The target was the transcription elongation factor GreA/GreB C-terminal domain-containing protein from Micrococcales.

Target sequence: MEDVVEKIWMTPTALQRLQEELAELTRGGAQSSARARELRGLIEHAEVAAKPDDGRVEPGMQVSVRFESTGREATFLLGSRALAGLDPTVEVDVYSADSPLGRALVGSTVGSTVTFTPPAGQQRVSVLAAVPFA

Starting minibinder: QEAELEALLELLDEAFEEFQEEMQRMYRRAMAEGNEESFDLILLYFLLYDKYYDEYWNLRRRLLQ

Every structure and binding effect described here is a computational prediction, not a measurement.

## Mutant 1: Y27R, D40A

Combining Y27R with D40A gave a mutant far inferior by the score to the starting design, the first reference. No reliable binding mode emerged. In the reference, binder Y27 on helix 1 lay against target S69, A120 and Q123, while D40 on helix 2 formed a salt bridge with target R72. Losing either the ring or the acid could have been responsible.

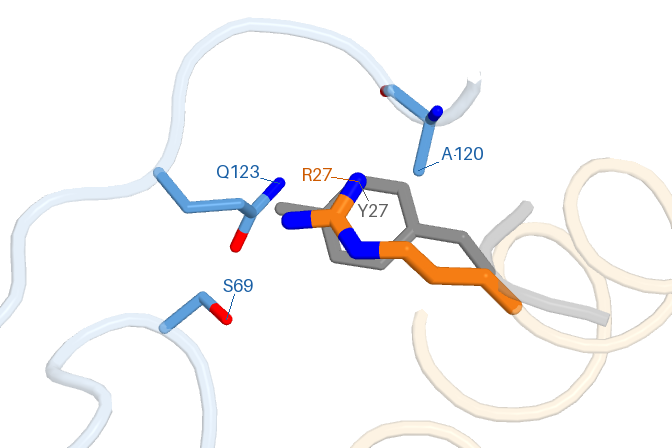
Y27R overlaid on the reference pose near target S69, A120 and Q123, with the old side chain gray, the new one orange and target residues blue. These views use one predicted model apiece and draw its polar contacts as dashes; some don't hold up in repeat predictions, and the text doesn't count them.

## Mutant 2: Y27F, E36R

The Y27F and E36R mutant was also far inferior, and could not be placed with confidence. Phenylalanine kept the ring and removed only the hydroxyl. Binder E36 had hydrogen-bonded to target R72 through its backbone, so an arginine there may have brought like charges together.

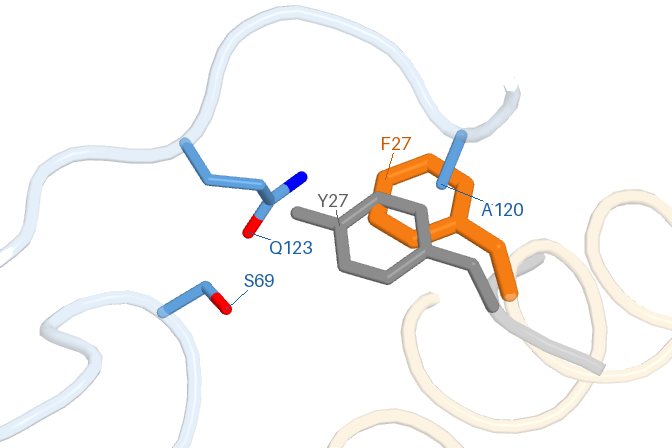
Y27F overlaid on the reference pose, with target S69, A120 and Q123.

## Mutant 3: Q24K, F39K, Y53W

With Q24K, F39K and Y53W, the design was far superior by the score and became the reference. Binder Y53 had touched only target P100, whereas the larger tryptophan covered D98, S99 and P100. K39 preserved the phenylalanine's contacts with target T70 and R72, and K24 stayed against target P119 but lost the glutamine's hydrogen bond to its backbone.

Elsewhere, binder Y27 gained a hydrogen bond to target Q123 and E36 a salt bridge with R72, while D50 and K51 each lost a hydrogen bond. The broader ring is a plausible contributor, but no mutation was tested alone.

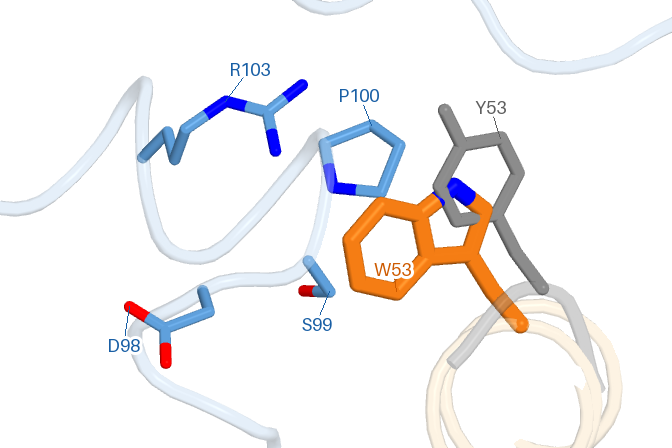
Y53W beside target D98, S99, P100 and R103.

## Mutant 4: Y27K, L47H, D54N

Y27K, L47H and D54N together proved far inferior to the new reference, leaving the pose uncertain. Binder Y27 had contacted target A120 and Q123, L47 had rested against D93 and Y95, and D54 had paired with R81 and hydrogen-bonded to S96. The mutant thus gave up a ring, a hydrophobic side chain and a complementary charge at once.

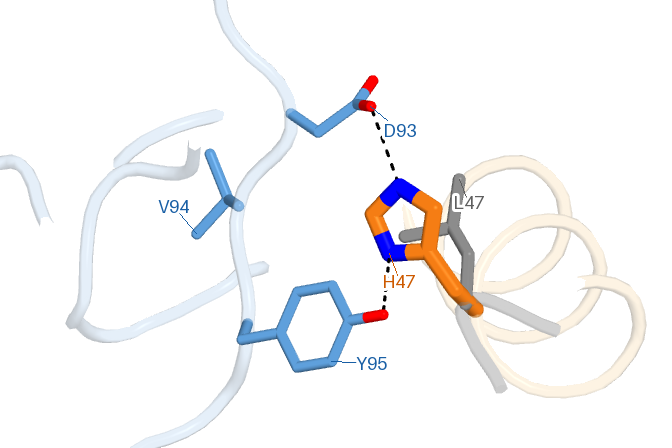
L47H with target D93, V94 and Y95.

## Mutant 5: Q20E, E37R, W53Y

By the score, the mutant carrying Q20E, E37R and W53Y was inferior. Binder residue 20 still met target P119, and residue 37 had no persistent contact in either form. Restoring tyrosine at 53 shrank its footprint to target P100 alone, and the bond from binder Y27 to target Q123 disappeared. This supported a role for tryptophan without isolating it.

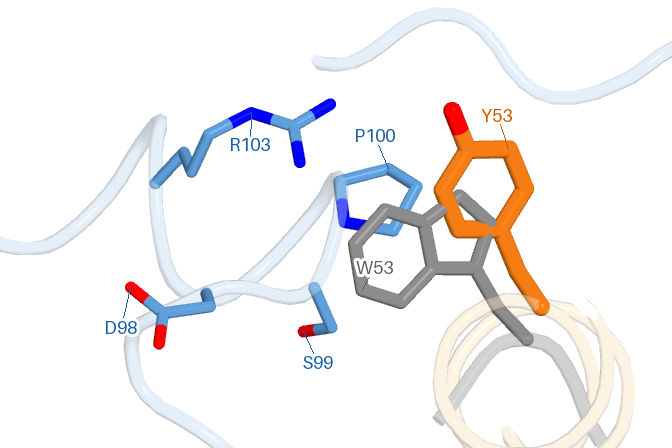
W53Y next to target D98, S99, P100 and R103.

## Mutant 6: D50H, K51F, R62M

Introducing D50H, K51F and R62M made the design far inferior. Binder D50 had formed a salt bridge with target R81 and hydrogen bonds to S99 and the S96 backbone. Histidine traded these for contacts with Y95, S99, L101 and F116 and a bond to the L101 backbone, apparently a poor exchange. Binder F51 stayed against target R81, as the lysine had, and residue 62 made no lasting contact before or after.

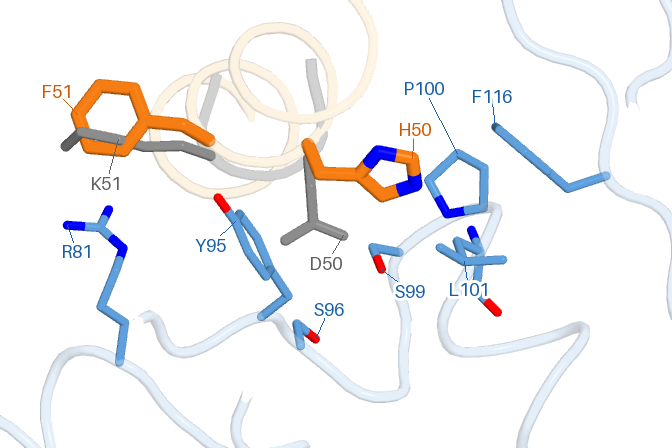
D50H and K51F among target R81, Y95, S96, S99, P100, L101 and F116.

## Mutant 7: M31F, E36I, D50E

A far inferior score followed from M31F, E36I and D50E, with no dependable pose. Binder M31 had only grazed target S69 and T70. Isoleucine at 36 removed the acid that paired with target R72. Glutamate at 50 kept the charge, but its extra methylene may have overshot the aspartate's hydrogen-bond partners.

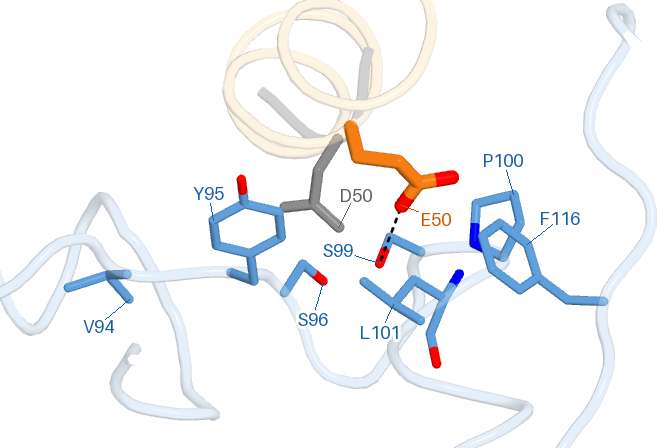
D50E with target V94, Y95, S96, S99, P100, L101 and F116.

## Mutant 8: E36I, L47I, K51R

The combination of E36I, L47I and K51R was far inferior by the score, and its placement was unresolved. The salt bridge from binder E36 to target R72 was again impossible. Isoleucine changed the shape presented to target Y95, and arginine put a bulkier cation where binder K51 had touched target R81. Any of these could have mattered.

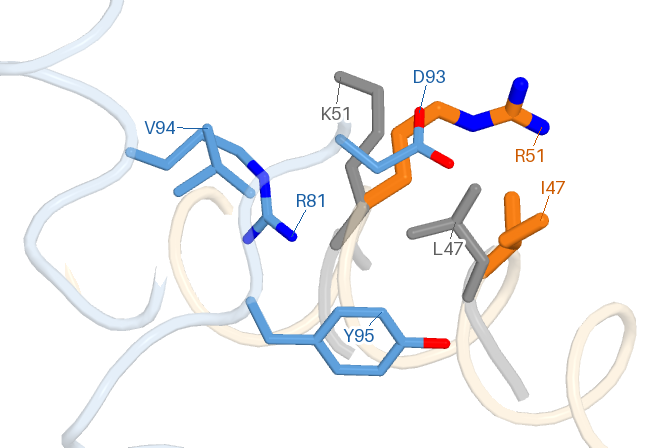
L47I and K51R overlaid on the reference pose, with target R81, D93, V94 and Y95.

## Mutant 9: A30L, M31R

A30L with M31R was superior by the score, and this mutant took over as the reference. Both sites lay at the margin, on helix 1: residue 30 had no stable target contact either way, and R31 merely brushed target S69.

The contacts shifted on helix 2 instead. Binder D50 lost its salt bridge with target R81 but settled against L101 and bonded to its backbone. K51 gained a hydrogen bond to the target V94 backbone, while L47 lost its contact with D93 and its bond to Y95. The effect may have been indirect, since the mutated residues' own contacts did not explain it.

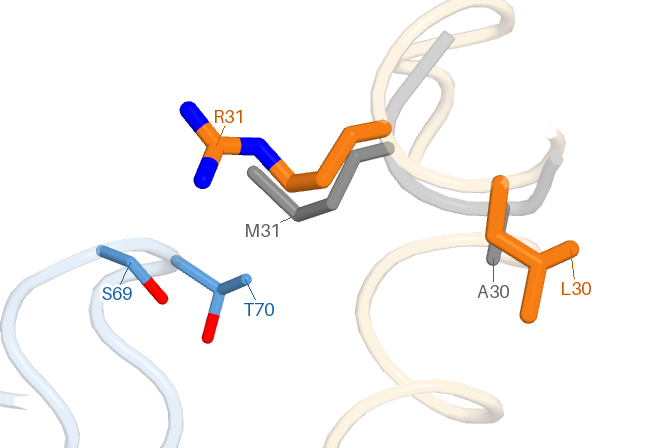
M31R and A30L near target S69 and T70.

## Mutant 10: Q20E, Y49W, W57M

Q20E, Y49W and W57M left the score essentially level, so the reference was kept. Tryptophan at binder position 49 met the same target residues as tyrosine: P100, F116, P118 and P119. This nonpolar patch seemed to accept either large ring. Binder E20 remained against target P119, and residue 57 stayed out of steady contact.

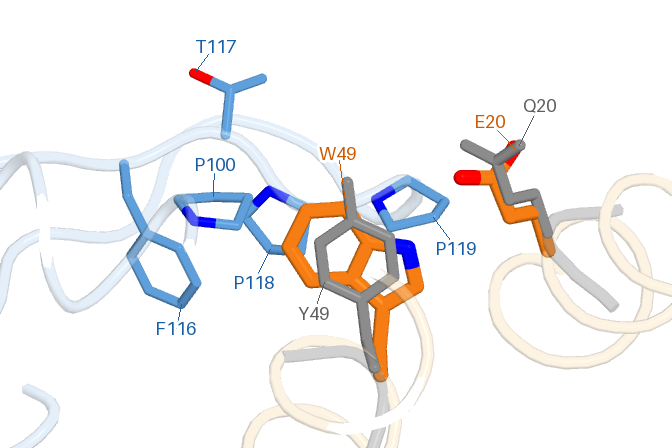
Y49W and Q20E beside target P100, F116, T117, P118 and P119.

## Mutant 11: Q20D, L47I, N58R

The mutant with Q20D, L47I and N58R came out far inferior. Binder D20 and I47 retained the contacts with target P119 and Y95, respectively. R58, however, lost the asparagine's contact with target R81, perhaps through charge repulsion, and binder D54 also lay less closely against R81. Isoleucine's branching near the backbone, less suited to a helix than leucine, may have added to the cost.

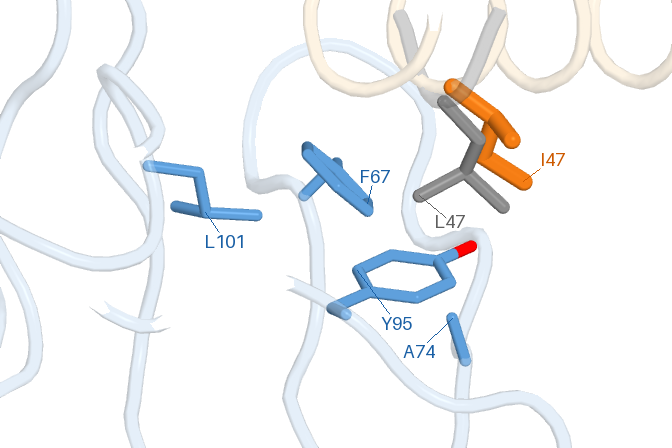
L47I with target F67, A74, Y95 and L101.

## Mutant 12: M23F, Y49V

Pairing M23F with Y49V was far inferior by the score. Valine at 49 reached only target P119, abandoning P100, F116 and P118. Binder residue 23 also left target P118, its new ring meeting P119 and A120. Given that tryptophan had been tolerated at 49, valine was probably too small to cover the patch.

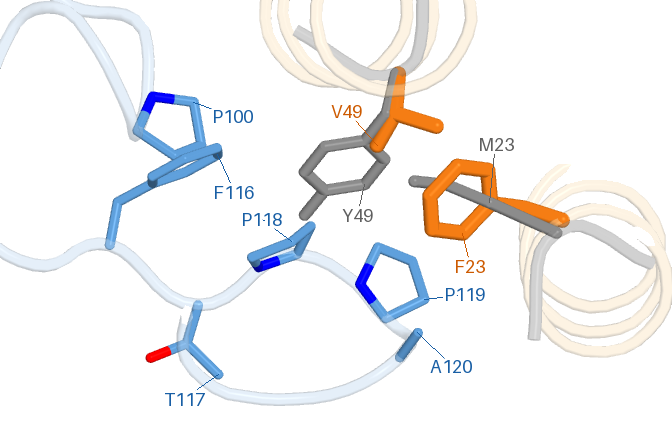
Y49V and M23F with target P100, F116, T117, P118, P119 and A120.

## Mutant 13: K24Y, E36S, F46H

K24Y, E36S and F46H yielded a far inferior mutant with no trustworthy pose. Binder F46 had nestled among target F67, F116, P118 and Q123, a mostly hydrophobic site likely to disfavor polar histidine. Serine at 36 could not form the salt bridge to target R72, and tyrosine at 24 added bulk where lysine had met target P119.

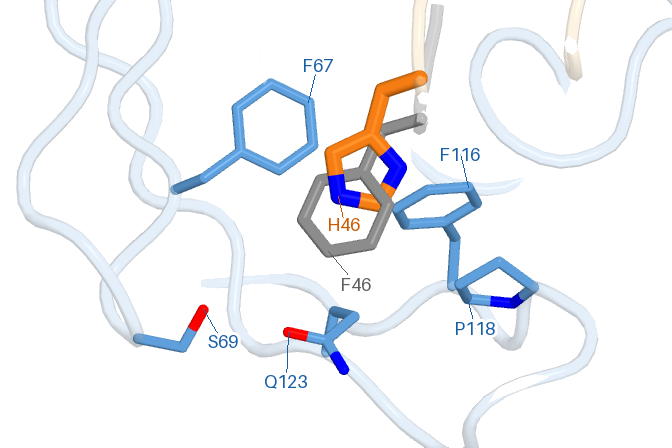
F46H overlaid on the reference pose, with target F67, S69, F116, P118 and Q123.

## Mutant 14: M23L, L47V

Changing the reference by M23L and L47V also left it far inferior. Leucine at 23 lost the methionine's contacts with target P118 and P119, which binder Y45 now touched. V47 still met target Y95, but binder K51 no longer did. Both replacements were hydrophobic, which suggested that reach and shape mattered too.

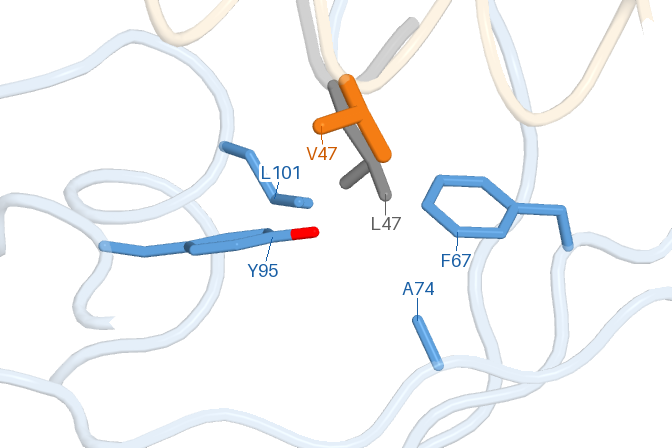
L47V near target F67, A74, Y95 and L101.

## Mutant 15: E36D, D50I

The E36D and D50I mutant was inferior by the score. Aspartate at 36 preserved both the salt bridge and the backbone hydrogen bond to target R72. Isoleucine at 50 lay against target Y95 and L101 but could not reproduce the hydrogen bonds to S99 and the L101 backbone, making it the likelier cause.

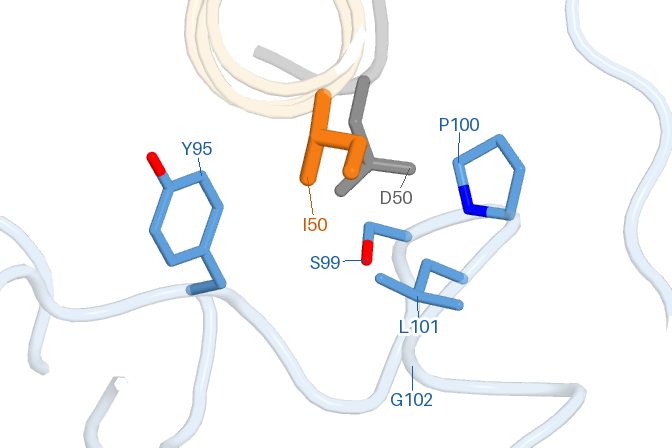
D50I among target Y95, S99, P100, L101 and G102.

## Mutant 16: K39E, L43K, R62H

With K39E, L43K and R62H, the design was far inferior and had no well-defined binding mode. Binder L43 had rested on target F67 and R72, so lysine would place a positive charge against a nonpolar ring and another cation. The other mutations reversed the charge beside target T70 and R72 and removed the arginine that had paired with target E38.

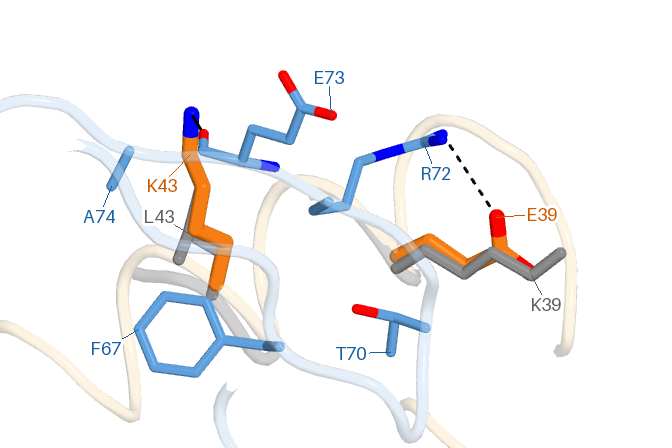
L43K and K39E with target F67, T70, R72, E73 and A74.

## The final design

Mutant 9 was the best overall, carrying Q24K, A30L, M31R, F39K and Y53W. It was far superior to the starting design by the score, with a confidently predicted interface.

Final sequence: QEAELEALLELLDEAFEEFQEEMKRMYRRLRAEGNEESKDLILLYFLLYDKYWDEYWNLRRRLLQ

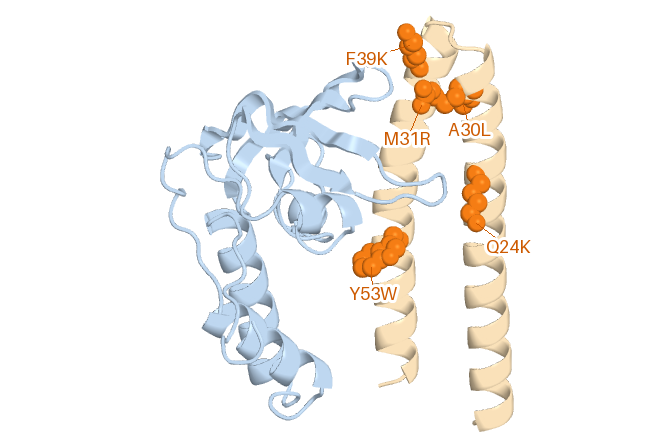
The final complex, with the target pale blue, the binder pale orange and side chains that differ from the start shown as orange spheres.

## What this target wants from a binder

Because mutations always came in groups, preferences at single positions are inferences. The predictions favored a nonpolar core on binder helix 2: L43 against target F67, F46 among F67, F116 and P118, L47 against Y95, a large aromatic at 49 across P100, F116, P118 and P119, and tryptophan at 53 over S99 and P100. From helix 1, they favored M23 on target P118 and P119, and Y27 bonded to Q123.

Around that core, they favored acids at binder 36 and 40 for target R72, an acid at 54 for R81, and the short aspartate at 50 for S99 and the L101 backbone. They argued against polar or smaller residues in the core, isoleucine or valine at 47, replacing M23, Y27 or D50, and arginine at 36 or 58, where it would face the target's own arginines.